# Mutating a minibinder against a thioredoxin-like protein from Haliotis

The target is a thioredoxin-like protein from Haliotis, the abalone; the chain used here may be one domain of a larger protein.

Target sequence: MRVLDTKAEFDQILAGSPGKLIVVDFYATWCGPCVKIAPILKSLSEKYFQVMFFKVDVDNNSETSKACCISCMPTFKFYKNGQEVDKLEGADEEALEDKIRSNMK

Starting minibinder, 76 residues: RNDFEIKDEYYFEKKKGNMKVILYQIEYTYDGKKYYADFLTLYYDGKKYELRMYYDKKGYKAANKILYEAMKRILR

Predicted structure:
């Protein structure tokens, strides 16, 4: 799963997949819940192969996390056609899959 | 009688100059209910600072926001 290291890279991936759902996982290495949910996110990326999945380390890409107003860890942001269409704050596995399913349609 | 049981734990440590931060996070059960605790210790310039938070699912978002802001300031 690709980690986006810069704001420019983040902006490029939002523009690059018209019509597809993009899910971005905002995480930190000190965040226990973030580390715990990572394997589930990987499994979801394999199950929902038509959905694009990316990660942002909020400590290593602070420009992006600041621009996205991240205030809780983990935060999942859902994008279509360059626009945020949904958000999930916290490591809720069931809610994560529910939001992928509802937004990919 | 209710048993206390740690169900999961996570440990993070970082040193930078005169700073050392330790974060220990647990998920535990007490009386059949799930709880969380965050234990944050900061050593900076010869002084020790501590933040201890205990919360359940309902308090998760509020506690998490406090921890995020603290870590952002510590690791800047």
């Amino acid at each position: 799963m690709r980690v986006l290291d810069t704001k420019a890279e983040f902006d490029q991936i939002l523009a690059g997949s018209p019509g597809k759902l993009i899910v971005v996982d905002f995480y930190a290495t000190w965040c226990g819940p973030c580390v715990k949910i990572a394997p589930i996110l990987k499994s979801l990326s394999e199950k929902y192969f038509q959905v694009m999945f990316f990660k942002v380390d909020v400590d290593n890409n602070s420009e992006t996390s600041k621009a996205c107003c991240i205030s809780c860890m983990p935060t999942f942001k859902f994008y279509k056609n360059g626009q945020e269409v949904d958000k999930l704050e916290g490591a809720d596995e069931e809610a994560l899959e529910d939001k992928i399913r509802s937004n990919m349609k | 009688r209710n048993d206390f049981e740690i169900k999961d734990e996570y440990y993070f440590e970082k040193k930078k100059g005169n700073m050392k931060v330790i974060l220990y996070q647990i998920e535990y059960t007490y009386d059949g209910k799930k709880y969380y605790a965050d234990f944050l210790t900061l050593y900076y310039d010869g002084k020790k600072y501590e933040l201890r938070m205990y919360y359940d699912k309902k308090g998760y978002k509020a506690a998490n926001k406090i921890l995020y802001e603290a870590m952002k300031r510590i690791l800047r």

The site surrounds the target's thioredoxin motif, W30-C31-G32-P33-C34. The motif leads into a helix bearing V35 and K36, and nearby lie a loop running from I70 to M73 and a stretch from E89 to D92. The binder meets this surface with its first two strands and a helix.

All structures and binding effects described here are computed, and none of the binders has been made or tested. Each round applies one mutation to the running best, which at first is the starting design.

## Round 1: Y10L

Y10, on the binder's first strand, hydrogen-bonds to the backbone of target T29 and lies against W30, C31, G32 and V35. With leucine in its place, the design is predicted to bind much more weakly, and the mutation is dropped. L10 reaches only G32 and V35. The likely cost is the loss of both the hydroxyl and a ring broad enough to span the motif.

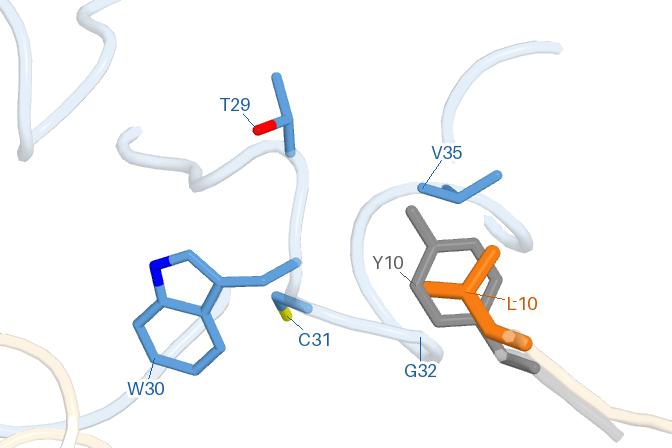
Y10L, with the old side chain in gray, the new one in orange, and target T29, W30, C31, G32 and V35 in blue. In every panel, a dashed line is a polar contact in that particular model; the text goes by what most predictions agree on, which may be fewer bonds.

## Round 2: F12L

Two positions along the same strand, F12 rests on target T29 and W30. Leucine greatly reduces predicted binding, so phenylalanine stays. L12 touches W30 but not T29, while binder Y10 loses target C31 and binder L23 loses W30. The ring may therefore help seat its neighbors as well as cover the tryptophan.

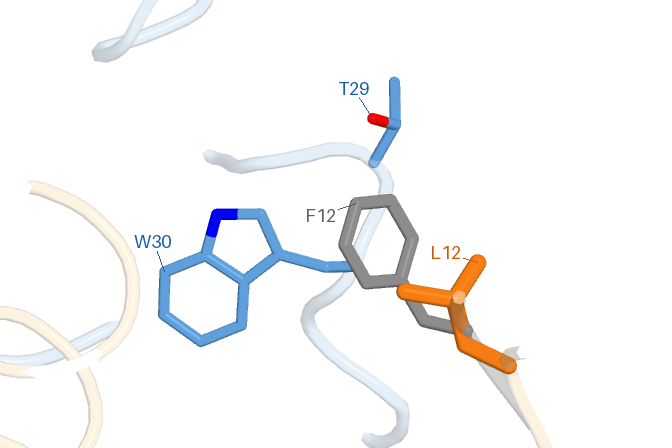
F12L beside target T29 and W30.

## Round 3: R1P

R1, in a loop at the binder's N-terminus, makes no lasting contact with the target. Predicted binding is essentially unchanged by proline, and the starting design remains the running best. P1 is no more engaged than the arginine, which probably explains why so different a side chain matters so little.

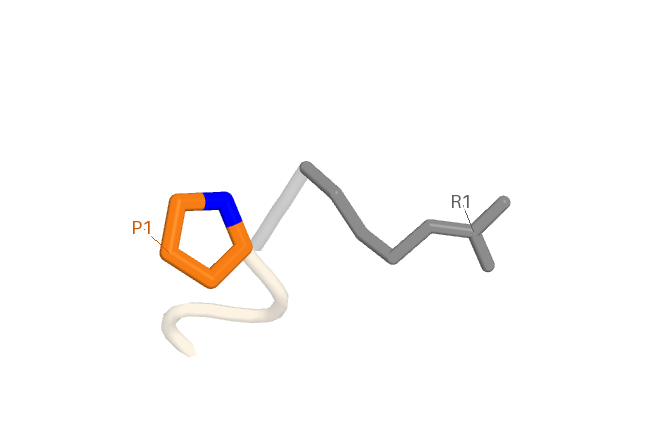
R1P, with no target residue near enough to be drawn.

## Round 4: Y60E

Y60, on the binder's helix, touches target P33 and G90 and hydrogen-bonds to the backbone of M73. The glutamate variant is predicted to bind about as well as the running best and is not adopted. E60 has no stable partner on the target, although binder Y68 picks up target C72. The contacts do not readily explain why so much can be lost at no apparent cost.

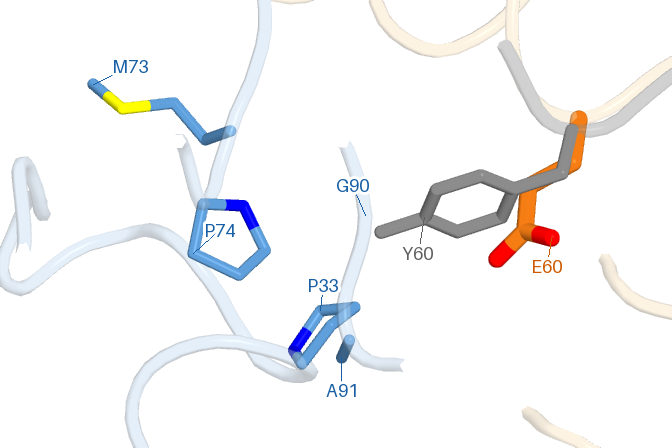
Y60E with target P33, M73, P74, G90 and A91.

## Round 5: Y68M

Further along the helix, Y68 sits among target W30, I70, S71 and M73 and hydrogen-bonds to the backbone of I70. Methionine improves predicted binding, and the Y68M design becomes the running best.

M68 gives up the hydrogen bond but keeps all four neighbors and adds target C72. Binder K61 also comes to lie against target E89. A flexible, nonpolar thioether chain plausibly fits between the tryptophan and the loop better than a rigid ring. The lost hydrogen bond may have been worth little, since its partners must shed water to form it.

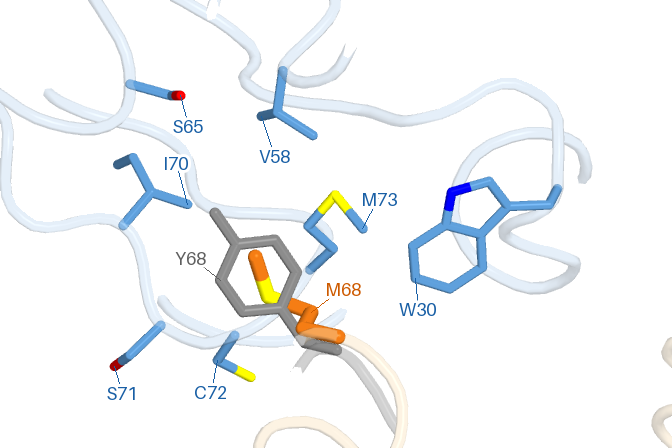
Y68M among target W30, V58, S65, I70, S71, C72 and M73.

## Round 6: N64S

N64, one helical turn before M68, contacts target C72 and hydrogen-bonds to the backbone of M73. Predicted binding is sharply reduced with serine, and the mutation is discarded. The variant cannot be placed on the target with confidence, so its contacts are unknown. Serine is probably too short to reach the backbone that the asparagine amide engages.

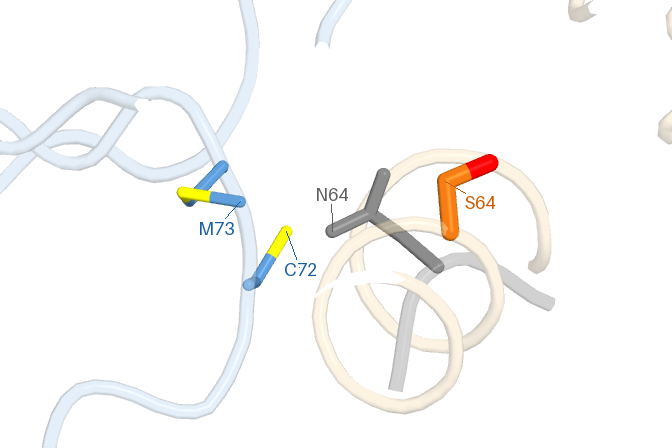
N64S laid onto the earlier design's pose, next to target C72 and M73.

## Round 7: L67V

L67 extends from the binder's helix to target W30. With valine, the binder is predicted to bind more weakly, and leucine is retained. V67 only grazes the tryptophan. Binder Y60 gains target G90, but both Y60 and K61 lose target C72. The shorter side chain seems to leave the indole less well covered, and its β-branching is also less suited to a helix.

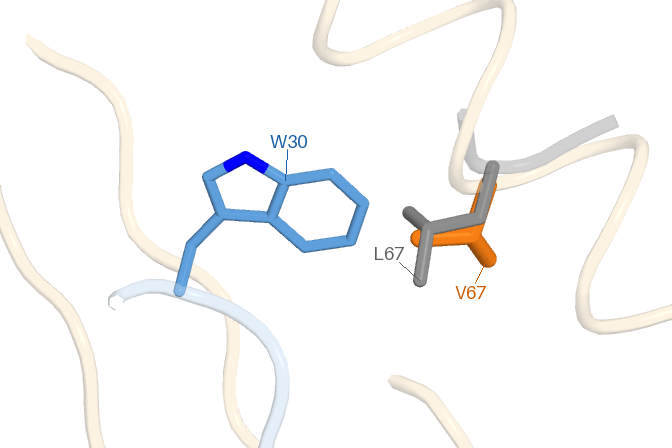
L67V beside target W30.

## Round 8: L67Y

The same leucine, whose only target partner is W30, now becomes tyrosine. Predicted binding is reduced, leaving the running best as it is.

Y67 lies against W30 and hydrogen-bonds to its backbone. Binder F12 gains target V35, and binder K16 forms a salt bridge with target D57 and a hydrogen bond with target N60. In exchange, binder D8 loses its hold on target K36, and binder Y10 loses G32. The larger ring may shift the binder into a poorer overall fit, despite the new contacts.

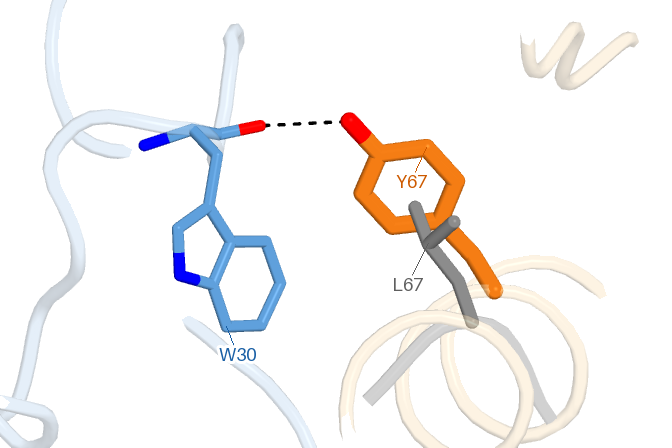
L67Y beside target W30.

## Round 9: D8T

D8, on the binder's first strand, lies against target K36 and forms a salt bridge with it. Threonine leaves predicted binding about the same and is not carried forward. T8 still touches the lysine but has no charge to pair with it. This suggests that the salt bridge adds little, as is common for ion pairs that compete with water.

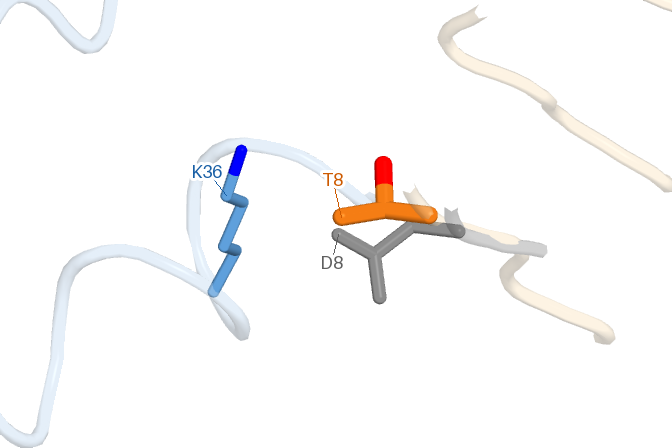
D8T next to target K36.

## Round 10: Y10L

Y10L is now made in the Y68M design, where binder Y10 is modelled against target G32 and K36. The result is predicted to bind far more weakly and is set aside. L10 touches target G32 and V35, and binder K61 loses target C72. Since the tyrosine has no hydrogen bond to lose here, the size and flatness of its ring are the likelier explanation for both rounds.

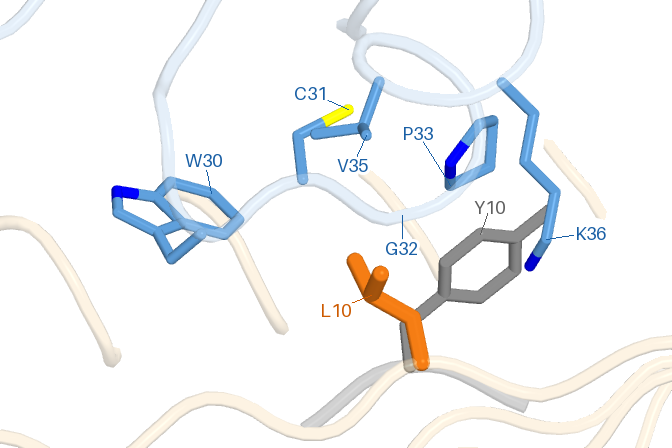
Y10L with target W30, C31, G32, P33, V35 and K36.

## Round 11: M71L

M71, on the binder's helix, touches target W30. Changing it to leucine reduces predicted binding severely, so methionine stays. No reliable arrangement of the complex emerges, and there are no new contacts to interpret. One possibility is that leucine, though similar in size and hydrophobicity, is too branched to follow the indole as methionine does.

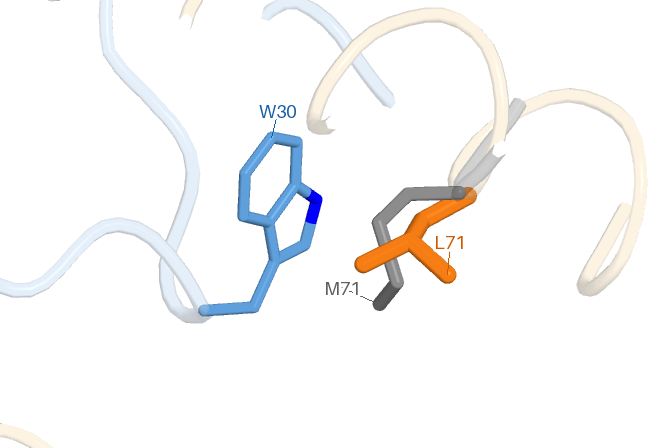
M71L laid onto the earlier design's pose, next to target W30.

## Round 12: L67I

Binder L67, in contact with target W30, is exchanged for its isomer isoleucine. This design is predicted to bind more weakly and is not kept. I67 makes only marginal contact with W30, and binder K61 loses target C72. With smaller, larger and equal-sized replacements all falling short, the position appears to depend on leucine's particular shape.

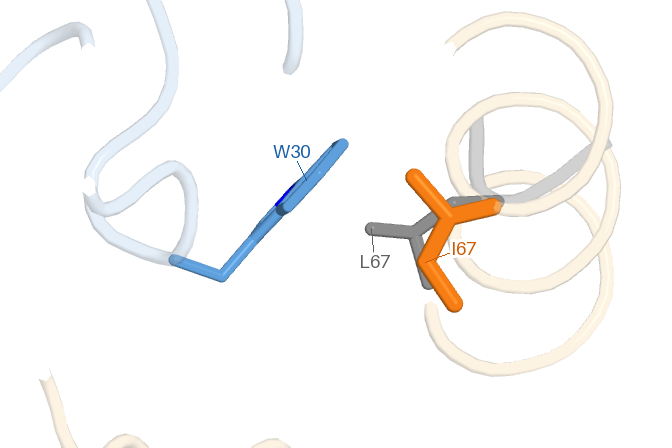
L67I beside target W30.

## Round 13: F12L

F12L is repeated in the Y68M design, where the binder's phenylalanine touches only target W30. Predicted binding is again much reduced, and the running best stands. L12 still meets W30, as does binder L75 now, and binder Y60 gains target G90. As in round 2, however, binder L23 parts from W30, suggesting that the ring helps organize the packing around the tryptophan.

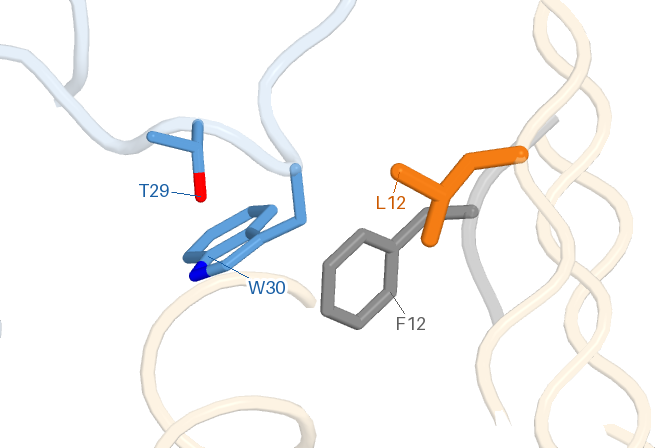
F12L with target T29 and W30.

## Round 14: D8F

Binder D8, which touches target K36 and pairs with its charge, is mutated to phenylalanine. The design is predicted to bind more tightly, making D8F/Y68M the running best.

F8 lies against both G32 and K36 of the target. Elsewhere, binder K57 forms a salt bridge with target D92, and binder Y60 gains G90. Glycine leaves its backbone exposed and lysine has a long hydrocarbon stem, so the pair can offer a ring a largely nonpolar surface. Covering it may explain why phenylalanine helps where threonine, touching K36 alone, does not.

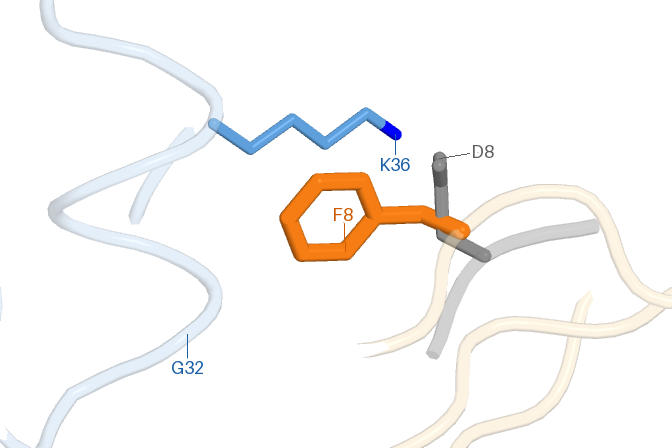
D8F with target G32 and K36.

## Round 15: N64S

In the D8F/Y68M design, binder N64 touches target C72 and M73 and hydrogen-bonds to the M73 backbone. The serine variant is predicted to bind far more weakly and is rejected. Once more its position on the target is uncertain. The agreement with round 6 supports the inference that the asparagine anchors the binder's helix to this loop.

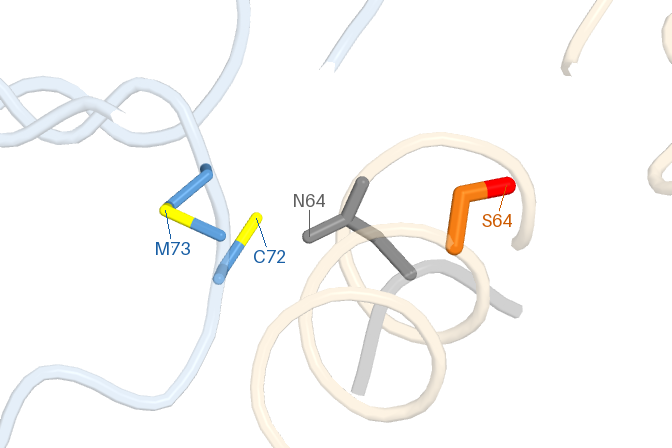
N64S superimposed on the earlier design's pose, with target C72 and M73.

## Round 16: M19K

M19, on the binder's second strand, has no persistent contact with the target. Lysine makes no appreciable difference to predicted binding, and the running best keeps methionine. K19 does not engage the target either, so its charge presumably has little to act on.

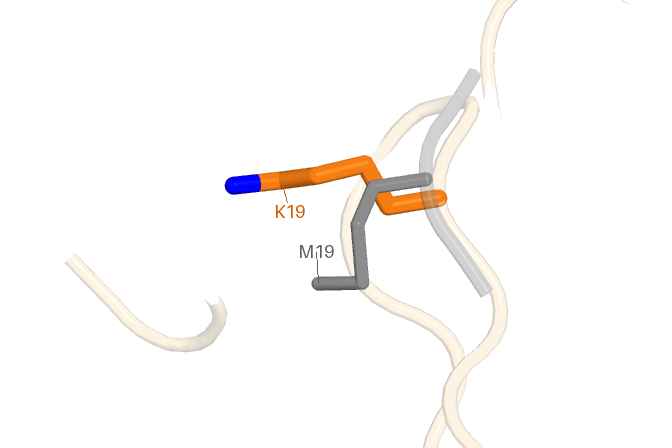
M19K, with no target residue close enough to show.

## Round 17: F12I

Binder F12, which rests on target T29 and W30 in the running best, is changed to isoleucine. Predicted binding is reduced, and the mutation is dropped. I12 keeps W30 but loses T29. The penalty is smaller than leucine's, though the backgrounds differ, and neither aliphatic side chain seems able to replace a flat aromatic face.

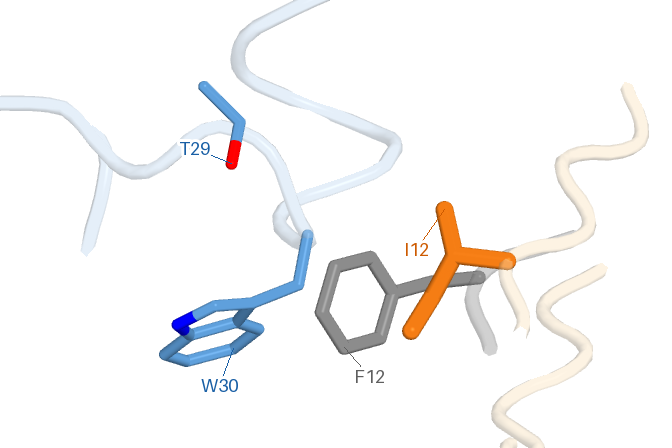
F12I beside target T29 and W30.

## The final design

The best design overall is D8F/Y68M. It is predicted to bind much more tightly than the starting design, and its interface is modelled with confidence.

Final sequence: RNDFEIKFEYYFEKKKGNMKVILYQIEYTYDGKKYYADFLTLYYDGKKYELRMYYDKKGYKAANKILMEAMKRILR

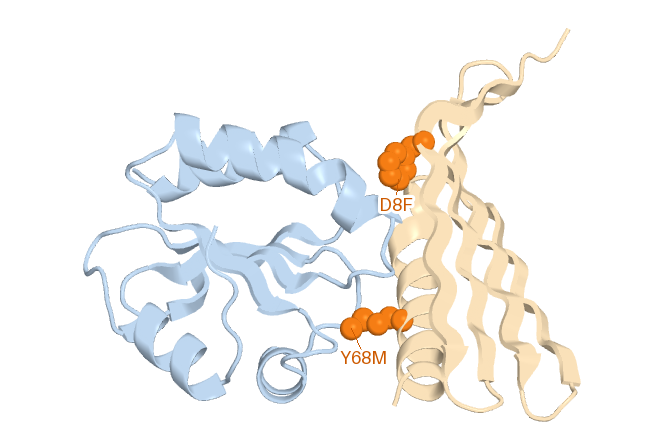
The final complex, with the target in pale blue, the binder in pale orange, and the side chains changed by D8F/Y68M as orange spheres.

## What this target wants from a binder

The predictions favor closely fitted nonpolar side chains around target W30, supplied by binder Y10, F12, L23, L67, M68 and M71. Among the residues tried, they prefer aromatic rings at 10 and 12, leucine at 67, and flexible methionines at 68 and 71. They also favor asparagine at binder position 64, which reaches the backbone of target M73, and phenylalanine at 8, which covers target G32 and K36.

Other positions appear more forgiving: binder Y60 tolerates glutamate despite its contacts, and the mutations at 1 and 19, which do not engage the target, are neutral. Binder Q25 hydrogen-bonds to target G32, and binder E27, K57 and K61 pair with target K36, D92 and E89, respectively, but no round tests these residues or L23.

The changes to avoid, on these predictions, are trading the rings at 10 and 12 for branched aliphatic side chains, shortening N64 to serine, and altering the shape of L67 or M71. Around the target's tryptophan, even a seemingly conservative mutation can carry a large predicted cost.